# An antibody Fv against the helical face of a stress-response A/B barrel protein

The binder covered a largely helical surface of a stress-response A/B barrel domain-containing protein from Gammaproteobacteria, where exposed hydrophobic side chains lay among charged ones. All structures and binding effects were computed, not measured.

Target sequence: MIRHFVFVKFKDSLSDADVAEMVRLFARMADEIDEVAAFEYGPNNSTEGLTKGLEHCFNLTFATVADRDAYLPHPKHEAFKDVFVPTIADVMVFDYEVAE

Starting Fv: VH: QVQLVQSGAEVKKPGSSVKVSCKASGGSFYLVTISWVRQAPGQGLEYLGWILVLFSVTKYNEKFKGRVTITADKSTSTAYMELSSLRSEDTAVYYCARKDYFKRGEQEGKYYWGQGTMVTVSS VL: DVVMTQSPLSLPVTLGQPASISCRSSQSIVIRDGTTFLYWFQQRPGQSPRRLIYKVSNRDSGVPDRFSGSGSGTDFTLKISRVEAEDVGVYYCMQSLNFKYTFGQGTKLEIK

Folding the sequences together gives this model.
Amino acid sequence: MIRHFVFVKFKDSLSDADVAEMVRLFARMADEIDEVAAFEYGPNNSTEGLTKGLEHCFNLTFATVADRDAYLPHPKHEAFKDVFVPTIADVMVFDYEVAE
Amino acid sequence: QVQLVQSGAEVKKPGSSVKVSCKASGGSFYLVTISWVRQAPGQGLEYLGWILVLFSVTKYNEKFKGRVTITADKSTSTAYMELSSLRSEDTAVYYCARKDYFKRGEQEGKYYWGQGTMVTVSS
Amino acid sequence: DVVMTQSPLSLPVTLGQPASISCRSSQSIVIRDGTTFLYWFQQRPGQSPRRLIYKVSNRDSGVPDRFSGSGSGTDFTLKISRVEAEDVGVYYCMQSLNFKYTFGQGTKLEIK
């Protein structure tokens, strides 16, 4: 099982309503791709002062490495990136395999 | 059916500005990207910039740095391209092009072109 | 900036014969996950451009199957298996890496 984390700083020009719409679009993309087993989103609520400006977290779960690898080039993922990537100022991606 | 209708031809003097409109009819003018491309007489296509309408995010060709402004008005389903400090070299047909976000069951969004707007810069 | 170079710039073809247009990018336009943002457009005489091929090899809706795209890395090709009279026009490749669009110079296809 693979956890795929996308930590995001949106461009300052995006309103809270714009961010909420982006969250909805991300969730819809994940729902429409069979290889995605689960989707979660949360705003960063850490109080330690170590967020590095990455205030939004998107988390996808894949049952297998093969599912993650099929997701990456998926046409719907590519189409989503066309509207997502222009809105972000910074991003960190972190994948790991879940230990049993 | 989506259609893009651009404003009419313009004759401008050097040093002035032009603002070309691109009105969309049919379909939702919401989750779309509007690009602007020009074609000088007898020459190829040259990209100016684009706007992701929903989020008002723009990207410009650095060649036109400071001279091009792209905007959109969601309430009238219209995009605009303004080119300032016009020169004779800016004489061209200016096209808007629209890429829609894919619908459920599609793999790629549809792509539409306006009819073009001739802008002539001469004294 | 990515420069797109087309060859040939002029392509006279006998009706019913194949045609091939080359497009080369000045740097790789493949992103980390293998996706390549290379497109082909057709502009018939007196008309606005239209998209033929998206992401190297995918035909747009309504594009005849005699059109095909191929290539990888920096070298890309548009092929027409049998040229028809309606195929006369100018063909452009385009790349959109980092959301900055650049076009090739265009290839003018004419019937001999």

The prefixes H: and L: mark the binder's heavy and light chains, and target residues carry none. Numbering is sequential along each chain. Each variant was built on, and compared with, the baseline, meaning the best design so far.

## The central helix and its flanks

The first variant combined H:Leu31 to Phe, H:Val57 to Asp and H:Glu106 to Ile. H:Leu31 had rested on Leu25 and H:Val57 on Pro86 and Thr87, while H:Glu106 had grazed Lys76. Predicted binding was greatly reduced, and no reliable pose emerged. A carboxylate against Pro86 may have been costly to desolvate, although no mutation was isolated.

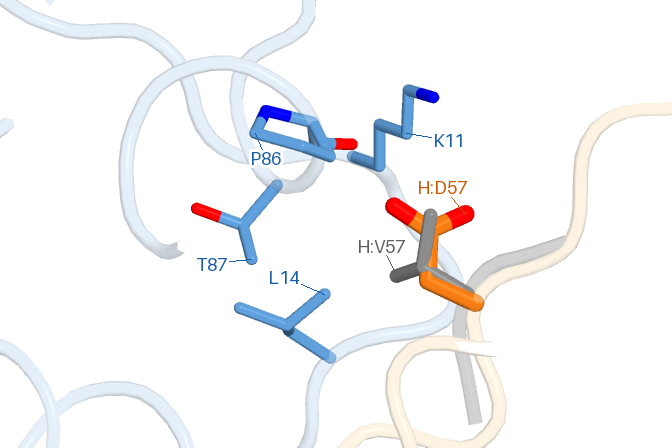
H:Val57 to Asp on the baseline pose near Pro86 and Thr87, with the old side chain gray, the new one orange and target residues blue. Throughout, dashed lines are the polar contacts of just the one model drawn; a bond that most other predictions lack is treated as absent in the text.

H:Tyr101 to Phe was paired with L:Thr35 to His. The tyrosine had contacted Phe80 and Val83, and the threonine had hydrogen-bonded to Glu78. This variant ranked worse. Both positions lost a hydroxyl, but without a dependable model the cause remained open.

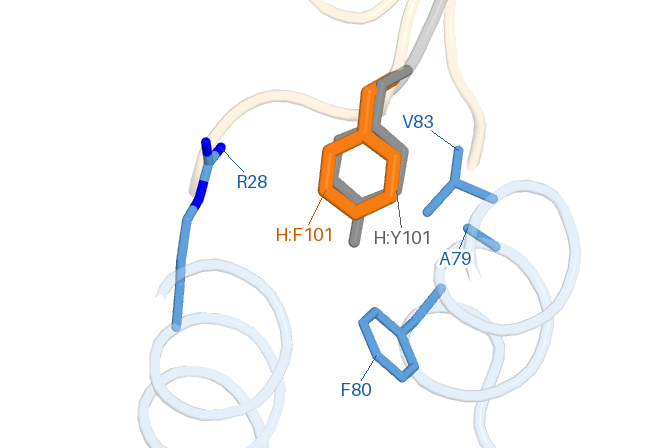
H:Tyr101 to Phe beside Phe80 and Val83.

L:Phe99 to Asn replaced a CDR-L3 ring lying against Asp82, Val85 and Pro86. Predicted binding was weaker. The complex could not be modelled with confidence, but a small amide would probably cover the valine and proline poorly.

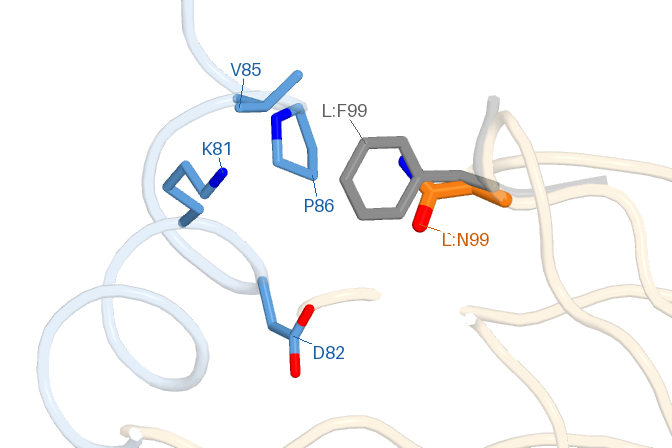
L:Phe99 to Asn beside Asp82, Val85 and Pro86.

L:Thr35 to Phe and L:Phe99 to Tyr revisited the contacts with Glu78 and with Asp82, Val85 and Pro86, respectively. Predicted binding improved, and the pair entered the baseline. L:Phe35 leaned on Glu78 without a hydrogen bond, while L:Tyr99 touched Val85 and hydrogen-bonded to the Lys81 backbone. Either added surface or the new bond could have been responsible.

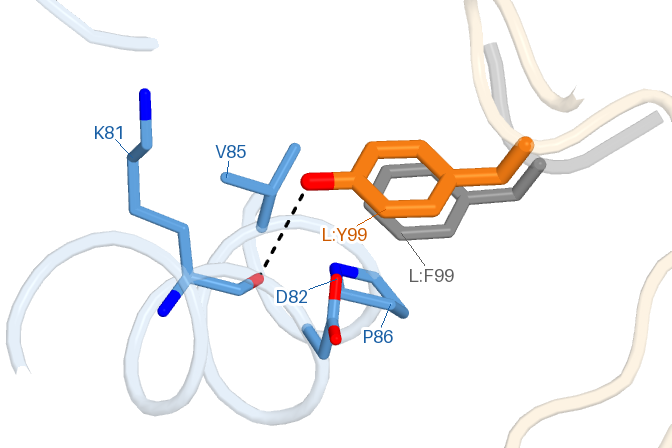
L:Phe99 to Tyr beside Lys81 and Val85.

## The edges of the site

In CDR-H2, H:Phe55 to Gly removed a ring that had touched Asp18, Glu21, Met22 and Thr87. The variant ranked better and was carried forward. The glycine backbone hydrogen-bonded to Ser13, H:Tyr30 gained a hydrogen bond to Asp18, and both H:Tyr30 and H:Leu31 settled against Glu21. Losing the bulk probably let the heavy-chain loops seat more closely.

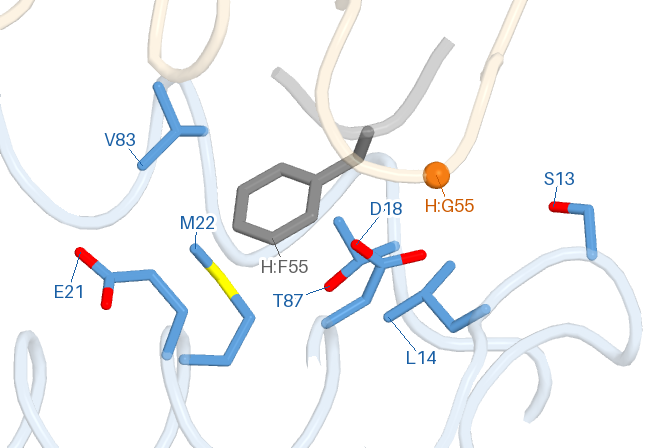
H:Phe55 to Gly near Ser13, Asp18, Glu21 and Met22.

L:Phe35 to Ile exchanged the ring on Glu78 for a branched aliphatic group. Predicted binding was essentially unchanged, so phenylalanine stayed. Isoleucine reached both Pro73 and Glu78, suggesting that aromaticity was dispensable here.

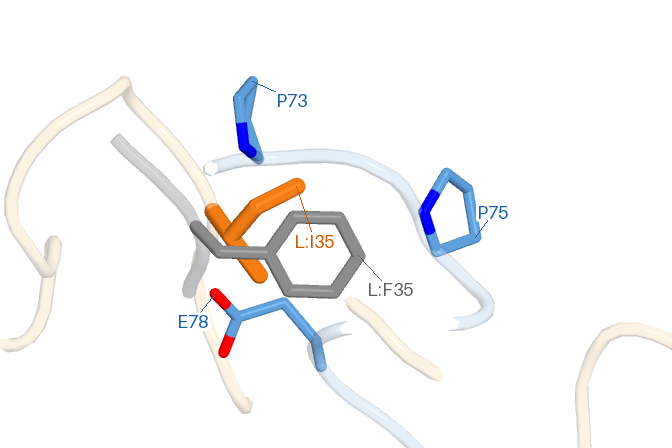
L:Phe35 to Ile beside Pro73 and Glu78.

H:Leu54 to Asp, H:Gly55 to Ser and H:Gly105 to Lys came together. The leucine had nestled among Leu14, Asp18, Glu21 and Met22, H:Gly55 had bonded to Ser13, and H:Gly105 had brushed Glu32 and Lys76. Predicted binding was much weaker, with no trustworthy pose. Repulsion of the aspartate by Asp18 and Glu21 was plausible, though replacing either glycine might also have strained its loop.

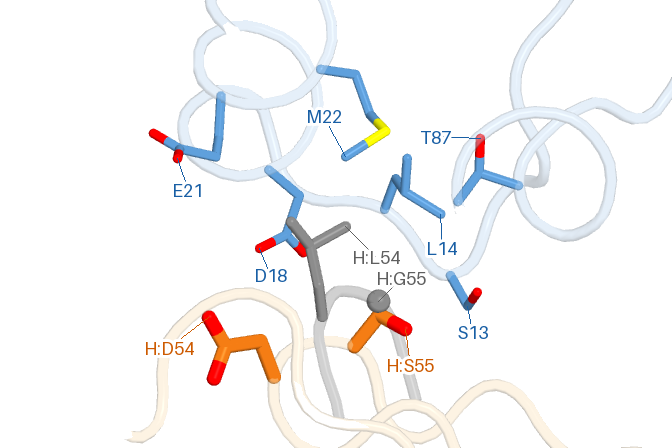
H:Leu54 to Asp and H:Gly55 to Ser on the baseline pose near Ser13, Asp18 and Glu21.

## The heavy-chain footprint

H:Tyr30 to Phe accompanied H:Arg104 to Ser. The tyrosine had hydrogen-bonded to Asp18, and the arginine, despite lying against the like-charged Arg28, had formed salt bridges with Asp31 and Glu32. The pair ranked far worse. H:Phe30 kept only its Glu21 contact, H:Ser104 hydrogen-bonded to Glu32, and H:Leu31 shifted from Glu21 to Val83. Poorer pairing with the target's carboxylates, at either position or both, was the likely cause.

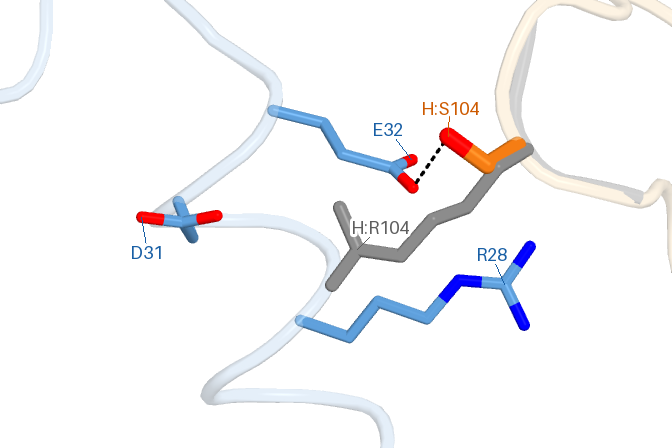
H:Arg104 to Ser beside Arg28, Asp31 and Glu32.

Another variant carried H:Phe102 to Glu, H:Arg104 to Asn and L:Phe35 to Ile. H:Phe102 had touched Ala79 and bonded through its backbone to Arg28, H:Arg104 had paired with Asp31 and Glu32, and L:Phe35 had met Glu78. Predicted binding was reduced. H:Glu102 retained Ala79 but lost the backbone bond, H:Asn104 only skimmed Glu32 and Lys76, and L:Ile35 again reached Pro73 and Glu78. Because the isoleucine had been neutral alone, the CDR-H3 mutations probably carried the penalty.

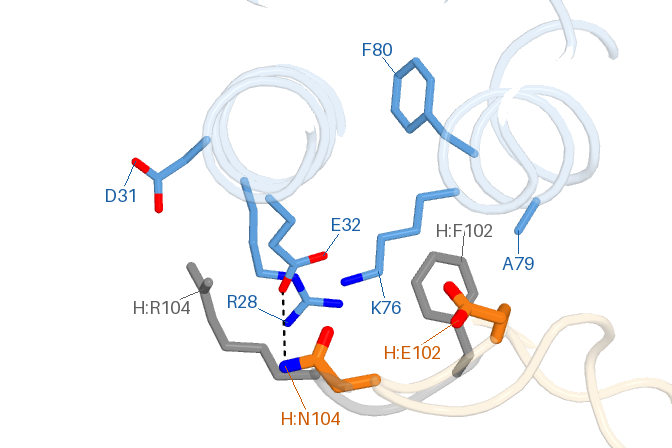
H:Arg104 to Asn and H:Phe102 to Glu near Arg28, Asp31, Glu32 and Ala79.

H:Leu54 to Asn altered only the side chain amid Leu14, Asp18, Glu21 and Met22. Predicted binding fell sharply, and the Fv could not be placed reliably. Asparagine is uncharged and close to leucine in size, which pointed to a need for hydrophobic contact that the earlier aspartate would also have failed to meet.

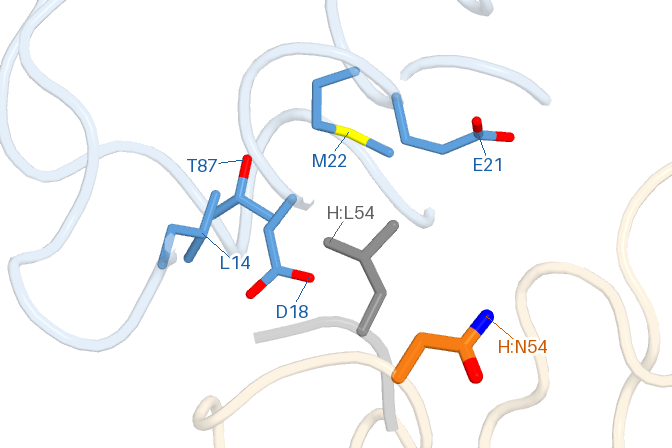
H:Leu54 to Asn on the baseline pose near Leu14 and Met22.

H:Tyr101 to Thr was combined with H:Glu106 to Asp. The tyrosine had spanned Leu25, Arg28, Phe80 and Val83, whereas the glutamate had scarcely reached Lys76. The result ranked far worse and gave no credible complex. Loss of a ring bridging the helices seemed a likelier cause than shortening a peripheral acid.

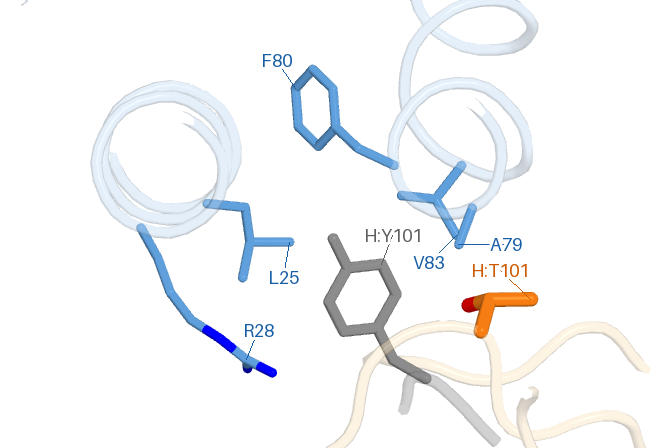
H:Tyr101 to Thr on the baseline pose near Leu25, Arg28, Phe80 and Val83.

H:Leu31 to Tyr and H:Tyr101 to Val changed a leucine on Glu21 and Leu25 together with that same bridging ring. Weaker binding was predicted. H:Tyr31 added hydrogen bonds to Glu21 and Arg24, but H:Val101 touched only Val83. H:Leu54 also drew away from Asp18 and Glu21, and H:Phe102 lost its bond to Arg28. The new bonds apparently could not offset the lost packing.

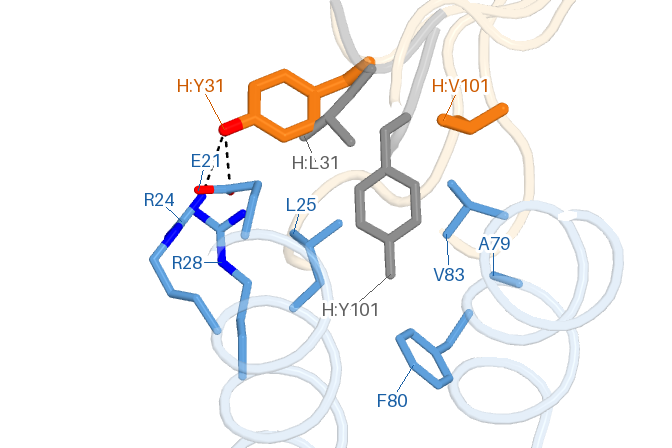
H:Leu31 to Tyr and H:Tyr101 to Val near Glu21, Arg24, Leu25 and Val83.

## CDR-H3 and the surrounding loops

H:Phe102 to Pro came with L:Phe37 to Lys. The former had engaged Arg28 and Ala79, and the latter had made only glancing contact with Glu78 and Asp82. Predicted binding was stronger, and both mutations were retained. H:Pro102 preserved the Ala79 contact and the backbone bond to Arg28, while L:Lys37 formed a salt bridge with Asp82. The charge pair may have helped, as may a stiffer CDR-H3.

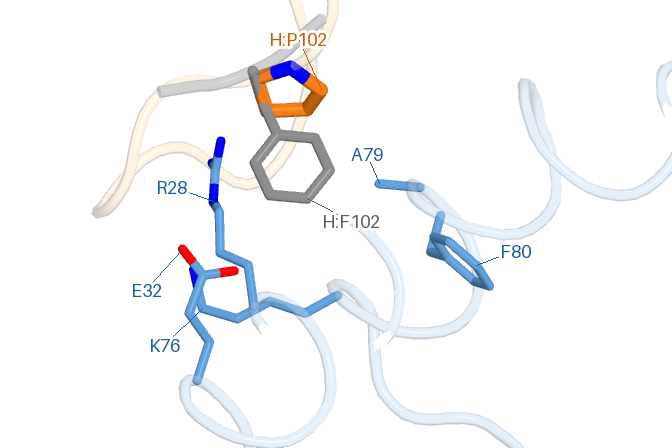
H:Phe102 to Pro beside Arg28 and Ala79.

H:Leu31 to Val, H:Gln107 to Tyr and L:Tyr99 to Phe followed. The leucine had touched Leu25 and the glutamine Pro75, while the tyrosine had covered Asp82, Val85 and Pro86 and bonded to the Lys81 backbone. This combination ranked better and became the baseline. H:Val31 contacted Glu21, Leu25 and Val83, H:Tyr107 lay across Pro75 and Lys76, and the H:Gly105 backbone gained a hydrogen bond to Glu32. L:Phe99 kept the ring contacts without the Lys81 bond. Broader heavy-chain packing was a plausible explanation, though the contributions were not separated.

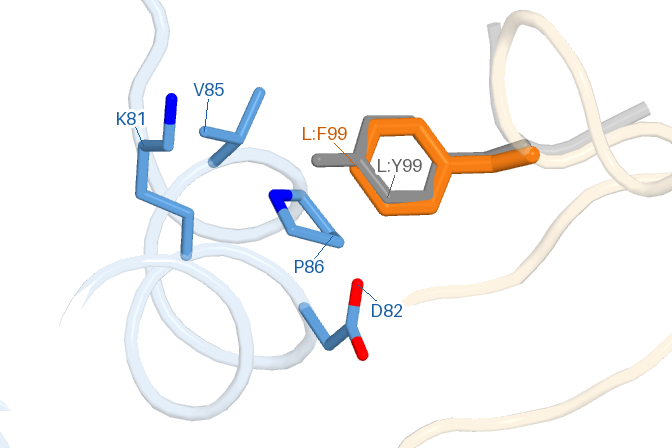
L:Tyr99 to Phe beside Lys81, Asp82, Val85 and Pro86.

H:Leu54 to Lys and H:Tyr107 to Leu replaced the leucine by Leu14, Asp18, Glu21 and Met22 and the ring over Pro75 and Lys76. A large reduction in binding was predicted. H:Leu107 kept both partners, but H:Lys54 retained only Glu21, and H:Tyr30, H:Val31 and H:Val57 all lost contacts. This again implicated H:54, where even a charge complementary to the nearby acids seemed no substitute for leucine.

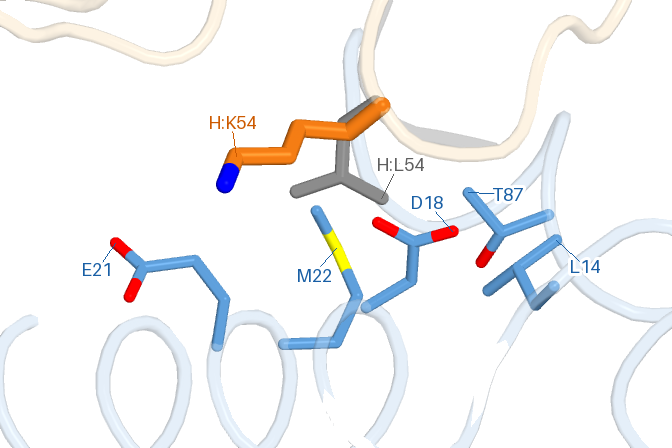
H:Leu54 to Lys near Leu14, Asp18, Glu21 and Met22.

L:Phe35 to Arg replaced a ring that by then lay along Pro73, His74, Pro75 and Glu78. Predicted binding stayed about the same, and the baseline was kept. Arginine made only light contact with Pro73, Pro75 and Glu78, but L:Asp33 no longer sat close to Glu78. Reduced repulsion may have balanced the lost packing.

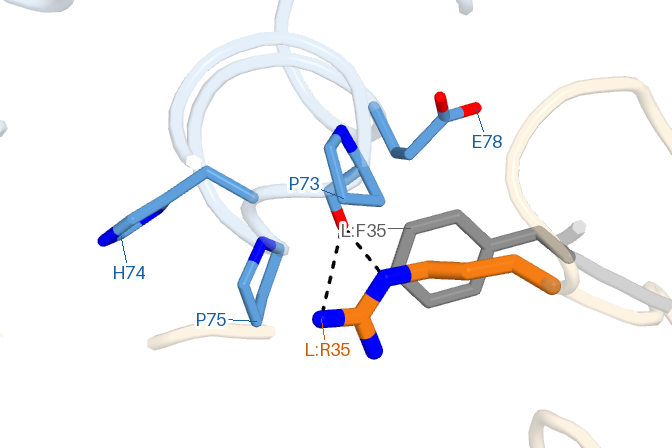
L:Phe35 to Arg beside Pro73, His74, Pro75 and Glu78.

## The interface as a whole

The best design carried H:Leu31 to Val, H:Phe55 to Gly, H:Phe102 to Pro, H:Gln107 to Tyr, L:Thr35 to Phe and L:Phe37 to Lys. It ranked far better than the start, and its interface was modelled with confidence.

Final Fv: VH: QVQLVQSGAEVKKPGSSVKVSCKASGGSFYVVTISWVRQAPGQGLEYLGWILVLGSVTKYNEKFKGRVTITADKSTSTAYMELSSLRSEDTAVYYCARKDYPKRGEYEGKYYWGQGTMVTVSS VL: DVVMTQSPLSLPVTLGQPASISCRSSQSIVIRDGFTKLYWFQQRPGQSPRRLIYKVSNRDSGVPDRFSGSGSGTDFTLKISRVEAEDVGVYYCMQSLNFKYTFGQGTKLEIK

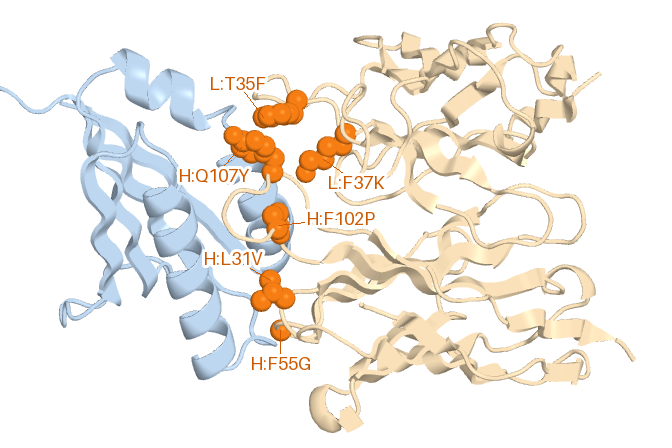
The final complex, with the target pale blue, the binder pale orange and side chains that differ from the start as orange spheres.

The predictions favored a binder with hydrophobic anchors: leucine at H:54 against Leu14 and Met22, an aromatic ring at L:99 over Val85 and Pro86, and tyrosine at H:101 between Leu25, Phe80 and Val83. Around these they favored partners for the target's acids, namely H:Tyr30 for Asp18, H:Arg104 for Asp31 and Glu32, and L:Lys37 for Asp82. Glycine was preferred to phenylalanine at H:55, and H:Val31, H:Pro102 and H:Tyr107 suited the best model, while L:35 accepted phenylalanine, isoleucine or arginine. Only H:54, H:55, L:35 and L:99 were varied alone, so the other preferences were less certain.

The predictions argued against polar or charged replacements at H:54, a small amide at L:99, small side chains at H:101 or H:104 and, more tentatively, new acidic residues at H:57 or H:102.